Designing a nanobody against SUSD2

The target is human Sushi domain-containing protein 2 (SUSD2): RLASAFGDPHFVTFDGTNFTFNGRGEYVLLEAALTDLRVQARAQPGTMSNGTETRGTGLTAVAVQEGNSDVVEVRLANRTGGLEVLLNQEVLSFTEQSWMDLKGMFLSVAAGDRVSIMLASGAGLEVSVQGPFLSVSVLLPEKFLTHTHGLLGTLNNDPTDDFTLHSGRVLPPGTSPQELFLFGANWTVHNASSL

The starting nanobody, numbered sequentially like the target, is: EVQLVESGGGLVQPGGSLRLSCAASGFTFSSYAMSWVRQAPGKGLEWIGRIYSGGSTSYNPSLKSLVTISRDNSKNTLYLQMNSLRAEDTATYYCAKGRWTFTSGTFEYTFDYWGQGTTVTVSS

The two are predicted to dock like this:
Amino acid sequence: RLASAFGDPHFVTFDGTNFTFNGRGEYVLLEAALTDLRVQARAQPGTMSNGTETRGTGLTAVAVQEGNSDVVEVRLANRTGGLEVLLNQEVLSFTEQSWMDLKGMFLSVAAGDRVSIMLASGAGLEVSVQGPFLSVSVLLPEKFLTHTHGLLGTLNNDPTDDFTLHSGRVLPPGTSPQELFLFGANWTVHNASSL
Amino acid sequence: EVQLVESGGGLVQPGGSLRLSCAASGFTFSSYAMSWVRQAPGKGLEWIGRIYSGGSTSYNPSLKSLVTISRDNSKNTLYLQMNSLRAEDTATYYCAKGRWTFTSGTFEYTFDYWGQGTTVTVSS
């Protein structure tokens, strides 16, 4: 099952729900207790080529950890374009290789602008550059069915509960724009939970 | 062709320390996780630990306090530091190369190449 986040930022949940949440800060894209999988993203204004900020926000970084795996962050590279990869908060160099066996994951880099991560659970992430922002895709194997939370929704073949809050409360179908903003803001990452 | 050559074994007194080396060639060493495994005389294989490409490690819990695995990617060399050695640490020590593989819908870590081993004897 595939979910994605791209643009300003636009989200497509695992069950196919589309929404836009123009937040600024760090957000939970996905949590799955089954494997202790956590995917977080940073949304902020982009920087145009002339150094000024964009008017809306989009994703500029994404981080992932599963269980006690290494922690990988992929972010927009300053000044050079493309992507920068951090491993346990230290910048990686790919001068000798385009892939690495990490603790709990396999990491590969293509053309300096696409990063792929395969986790031990079989979950996958792909991160690429899209204009001033990141495009993020998350692929989950079927064993995650009924086990996901966050901005990318619940994976249960029922899009009516994709707007599930931390409390477990479900915002109904036809939710107003104001309530969609509350859903997005509800999944804010606090400093103690930040990857 | 992949080659793994262990060295640094020998006789050591109880309580002593020893550092083993594994020289690697024939593959991009810096990309792969590397492991140490040992076999005491008459016993099965016992996994010691693994070091990943980024330097993170996983250890056999029963040995974690006794060993430290490190690597030098510029020299294509894997190391095993052993301290406070006891007679039960007498064994042949092997380095092994592994990789993550996707087999039958599961993502598994497997060993594909082994060295010939170096022998450590802990005796008075």

Every structure and binding outcome described here is a computational prediction rather than a measurement.

Is the combination of tryptophan in place of Tyr32 and leucine in place of Phe107 in the nanobody deleterious to binding?

Result: Yes, it is predicted to be deleterious, and the starting design remains the parent sequence, the best so far. In CDR1, either ring at position 32 rests against target Trp99. In CDR3, Phe107 reaches target Phe106, Met118, Leu119 and Ala120, whereas the smaller leucine keeps only Met118 and Ala120. Either replacement could be responsible.

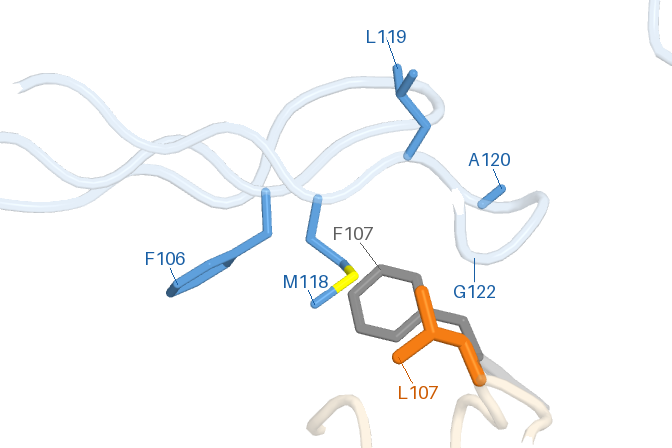
Leucine in place of Phe107 near target Phe106, Met118, Leu119 and Ala120, with the old side chain gray, the new one orange and target residues blue. Only one of the repeated predictions is pictured each time, with dashes for its possible hydrogen bonds; only those that persist from model to model count as bonds in the text.

Is the variant with lysine in place of Arg99 and tyrosine in place of Phe107 a gain, a loss or neutral for binding?

Result: Neutral, as modelled, so neither is kept. Both positively charged residues at CDR3 position 99 only graze target Asp101. Tyr107 trades target Phe106 for Gly122 while still covering Met118, Leu119 and Ala120, suggesting that this mostly nonpolar patch accepts either ring.

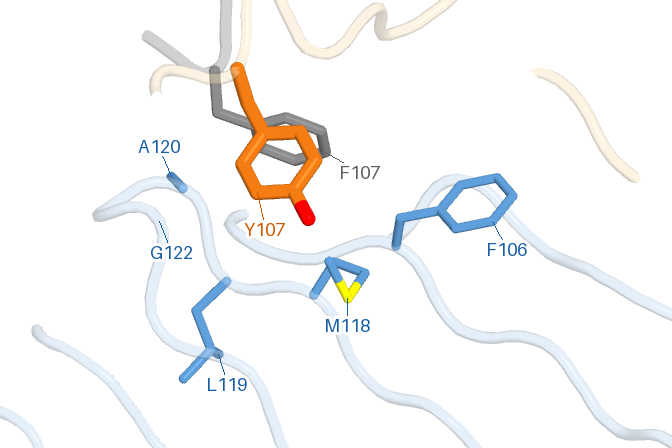
Tyrosine in place of Phe107, near target Phe106, Met118, Ala120 and Gly122.

Which word fits binding with arginine in place of Gly55 and leucine in place of Phe107: stronger or weaker?

Result: Stronger, by prediction, and both enter the parent sequence. Position 55 in CDR2 has no lasting target contact before or after. This time Leu107 lies against target Met105, Met118, Leu119 and Ala120, giving up Phe106 but adding a hydrogen bond between its backbone and that of Ala120. That fit may help, although the same leucine fares worse alongside Trp32, so context appears to matter.

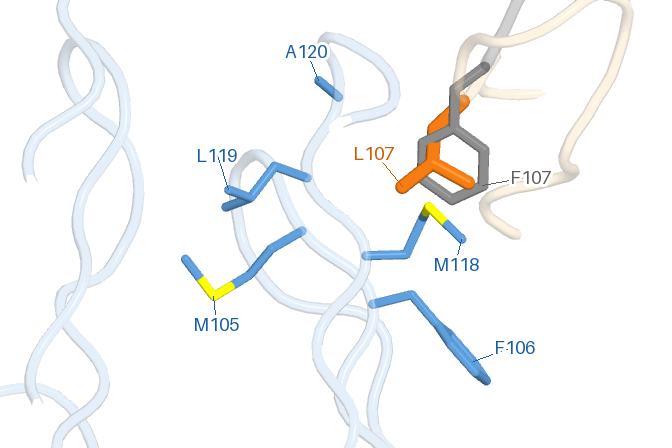
Leucine in place of Phe107, near target Met105, Met118, Leu119 and Ala120.

With leucine in place of Ser31, phenylalanine in place of Gly54, methionine in place of Trp100, histidine in place of Gly105 and valine in place of Thr106, is binding tightened or loosened?

Result: Greatly loosened in the prediction, so all are discarded. Leu31 meets target Glu96 and Gln97 but loses serine's hydrogen bonds to the backbone of target Trp99 and Asp101. Met100 lacks tryptophan's ring NH and loses the bonds to the target backbone at Leu102 and Met105. Binder Ser53 also loses its backbone bond to target Asp101. New contacts, including Phe54 against target Leu87 and Leu92, apparently cannot make up for the disrupted network.

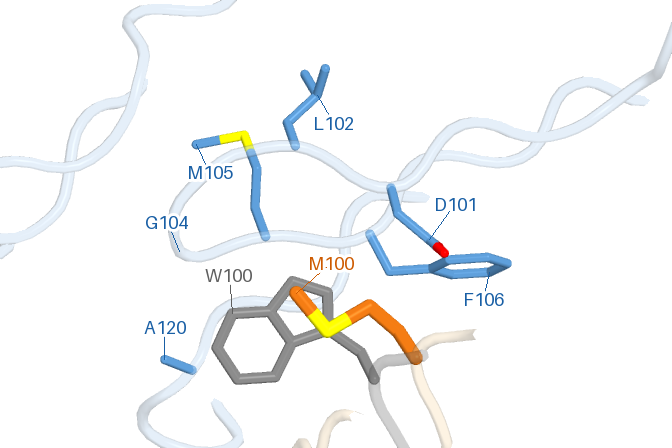
Methionine in place of Trp100, near target Asp101, Leu102, Met105 and Phe106.

Do glycine in place of Arg55 and tyrosine in place of Thr106 sacrifice binding strength?

Result: No, predicted strength is preserved, and the parent sequence stands. Thr106 rests on target Ser121, while the bulkier tyrosine only brushes that residue and its surroundings. Position 55 still has no stable contact, which suggests that the arginine is dispensable.

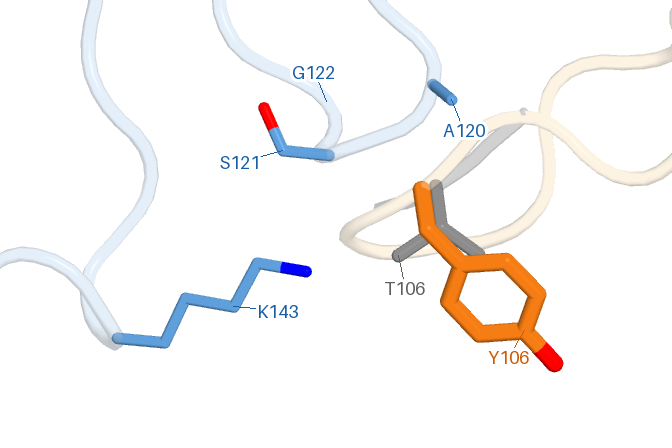
Tyrosine in place of Thr106, near target Ala120, Ser121, Gly122 and Lys143.

Is it deleterious to put lysine in place of Thr28, arginine in place of Ser30, glycine in place of both Arg55 and Ser104, and asparagine in place of Gly105?

Result: No, it is computed to be advantageous, and this becomes the parent sequence. In CDR1, Ser30 forms a hydrogen bond with target Gln97, whereas the longer, positive Arg30 lies against it and makes a salt bridge with target Glu96. The other replaced positions touch the target lightly at most. The charge pair is thus a plausible explanation, though it is not tested alone.

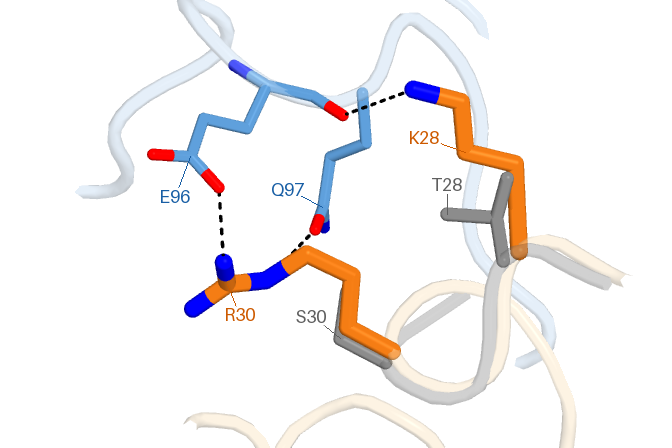
Arginine in place of Ser30 and lysine in place of Thr28, near target Glu96 and Gln97.

Would you label tyrosine in place of Trp100, with serine in place of Gly104, a gain, a loss or neutral?

Result: Neutral in the model, so neither is carried forward. Trp100 forms hydrogen bonds to the target backbone at Leu102 and Met105, and Tyr100 does so at Leu102 and Gly104 while contacting Asp101, Met105 and Phe106. Both offer a ring with a hydrogen bond donor, which may make them interchangeable. Binder position 104 stays unengaged.

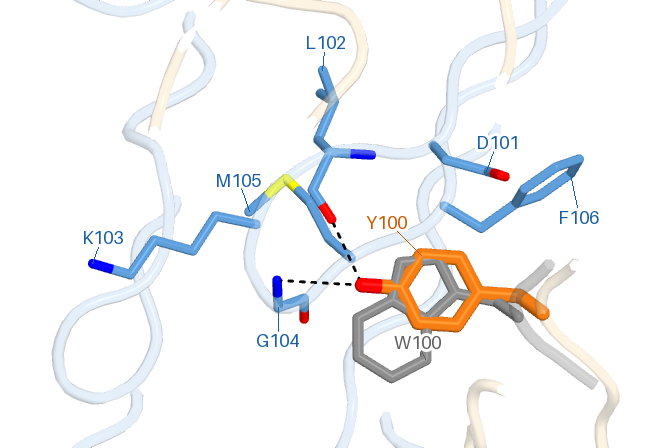
Tyrosine in place of Trp100, near target Asp101 through Phe106.

Is binding stronger or weaker with arginine in place of Thr101, tryptophan in place of Phe102 and glycine in place of Asn105?

Result: Neither; it is predicted to be about equal, and the parent sequence is unchanged. The larger ring of Trp102 keeps target Met118 and extends to Gly122, without evident benefit. Binder position 101 makes no steady contact, and position 105 only skims the surface.

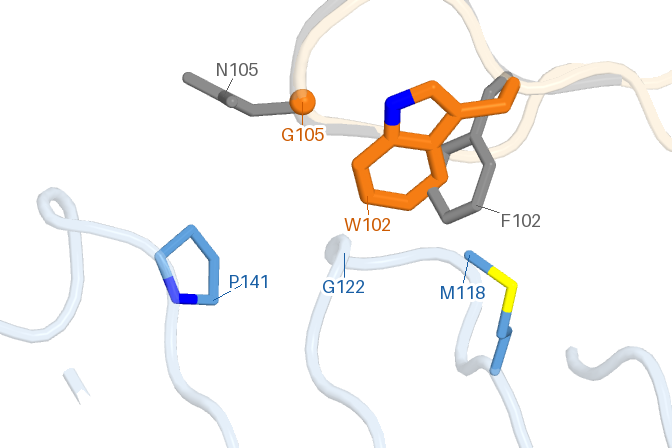
Tryptophan in place of Phe102 and glycine in place of Asn105, near target Met118, Gly122 and Pro141.

With threonine in place of Ser35, serine in place of Gly104 and glycine in place of Asn105, is binding tightened or loosened?

Result: Seemingly neither, going by the prediction, so none is kept. Binder positions 35 and 104 have no regular partner, and either residue at 105 only brushes target Ser121, Gly122 and Pro141.

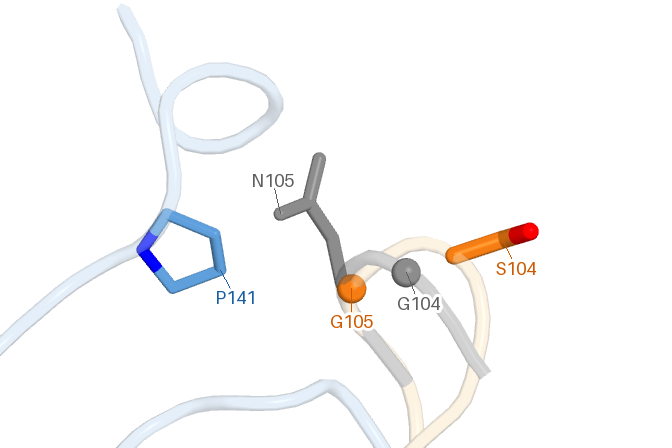
Glycine in place of Asn105 and serine in place of Gly104, with target Pro141.

Do tyrosine in place of Trp100, tryptophan in place of Phe102 and valine in place of Thr103 sacrifice binding strength?

Result: No, predicted strength improves slightly, and all three join the parent sequence. Tyr100 keeps the hydrogen bonds to the target backbone at Leu102 and Met105 and adds one at Gly104. Trp102 again reaches target Gly122, while position 103 remains uninvolved. Binder Tyr109 and the backbone of Ala33 gain hydrogen bonds to target Asp101. Each ring replacement has appeared in a neutral trial, so the small benefit may depend on the combination.

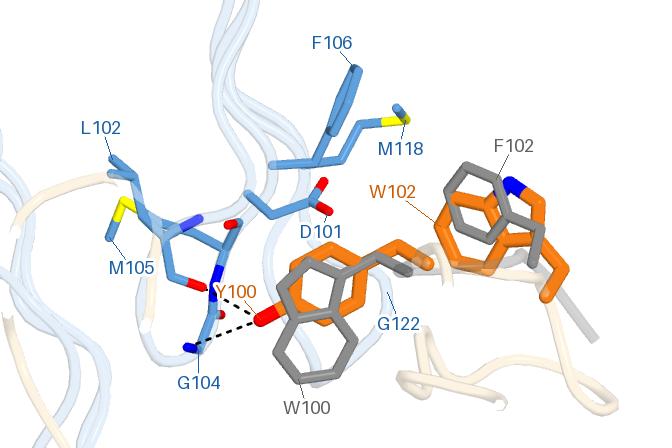
Tyrosine in place of Trp100 and tryptophan in place of Phe102, near target Asp101, Leu102, Met105, Met118 and Gly122.

Is it deleterious to put threonine in place of Val103, serine in place of Gly104 and glycine in place of Asn105?

Result: No, it is modelled as neutral, and the parent sequence stays. None of these CDR3 positions grips the target before or after. Nearby, binder Leu107 gains contact with target Met105 and Phe106, while binder Tyr100 loses its bond to that methionine's backbone.

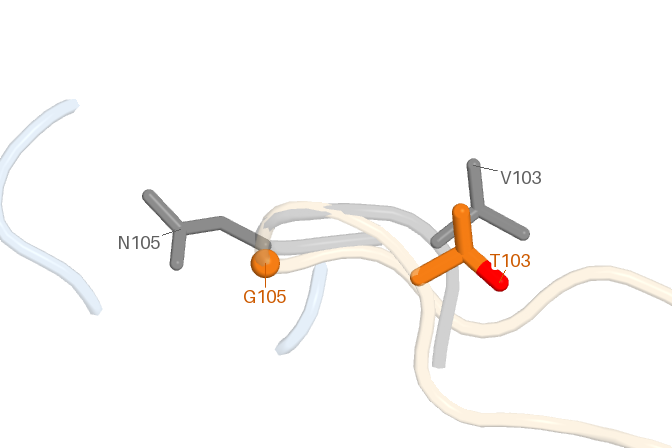
Glycine in place of Asn105 and threonine in place of Val103, with no target residue near enough to show.

Is histidine in place of Tyr109 a gain, a loss or neutral for binding?

Result: Neutral, by computation, and it is not adopted. The smaller histidine loses this CDR3 tyrosine's packing against target Asp101 but keeps a hydrogen bond to it. Either polar ring seems to suit the aspartate.

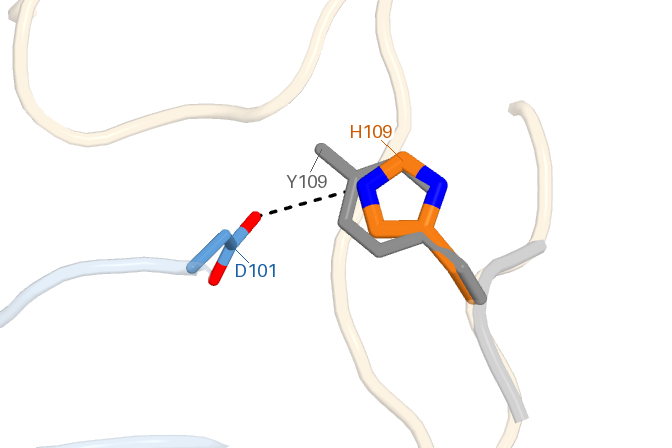
Histidine in place of Tyr109, near target Asp101.

Which describes binding with valine in place of Thr101, serine in place of Gly104 and glycine in place of Asn105: stronger or weaker?

Result: Neither; it is expected to be about equal, and the parent sequence holds. Binder positions 101 and 104 still lack stable contacts, and 105 only grazes target Ser121 and Gly122, which probably explains the tolerance.

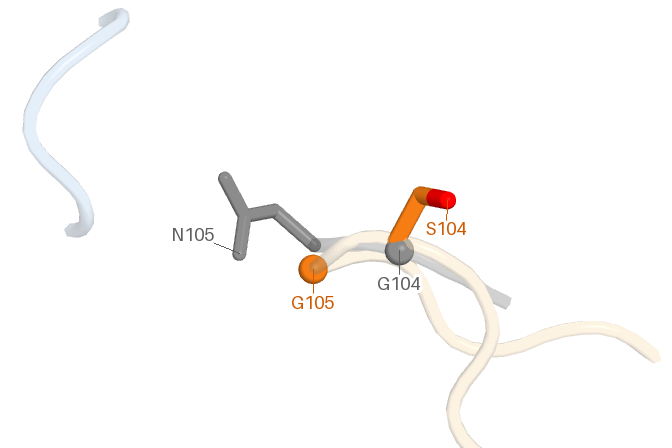
Glycine in place of Asn105 and serine in place of Gly104, with no target residue close enough to draw.

With asparagine in place of Arg30 and lysine in place of Ser56, is binding tightened or loosened?

Result: Greatly loosened, by the look of the prediction, so both are dropped. The short, uncharged Asn30 loses the salt bridge to target Glu96 and scarcely reaches Gln97. In CDR2, Lys56 exchanges serine's hydrogen bond to target Asp70 for one to the backbone of target Ser69. It also lies against target Asp70 and Lys103, the latter possibly repelling it. The trial cannot separate the two replacements.

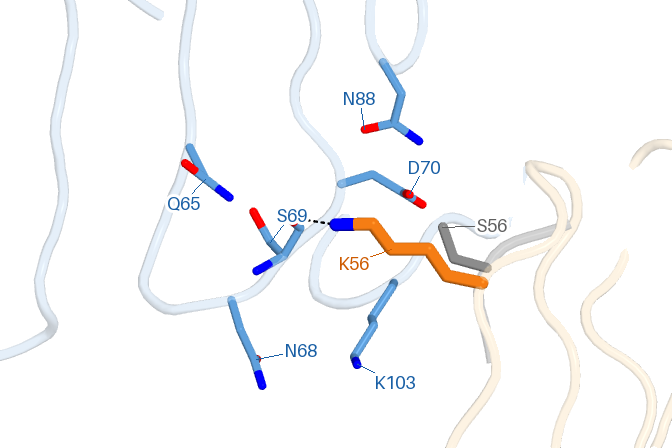
Lysine in place of Ser56, near target Ser69, Asp70 and Lys103.

The best design overall, predicted to bind far better than the start, carries Lys28, Arg30, Tyr100, Trp102, Val103, Gly104, Asn105 and Leu107: EVQLVESGGGLVQPGGSLRLSCAASGFKFRSYAMSWVRQAPGKGLEWIGRIYSGGSTSYNPSLKSLVTISRDNSKNTLYLQMNSLRAEDTATYYCAKGRYTWVGNTLEYTFDYWGQGTTVTVSS

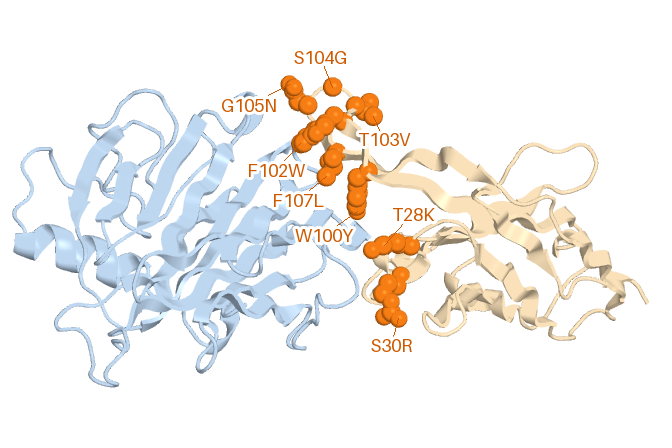
The final complex, with the target pale blue, the binder pale orange and side chains that differ from the start as orange spheres.

The predictions favor a binder that forms hydrogen bonds along the target from Trp99 to Met105, especially at Asp101. Binder Ser31, Ala33 and Ser53 provide small residues whose backbones make these bonds, flanked by the rings of Tyr32 and Tyr52. A ring with a hydrogen bond donor suits position 100 (tyrosine or tryptophan) and position 109 (tyrosine or histidine). Hydrophobic side chains at 102 and 107 cover the patch around target Met118, a long positive side chain at 30 meets target Glu96, and a small polar one at 56 meets target Asp70.

Binder positions 55, 101, 103 and 104 make no steady contact and appear tolerant. The predictions argue against bulk at 31 and 54 combined with losing the ring at 100, and against removing the charge at 30 while placing lysine at 56. Tryptophan at 32 also merits caution, though each of these warnings comes from replacements made together.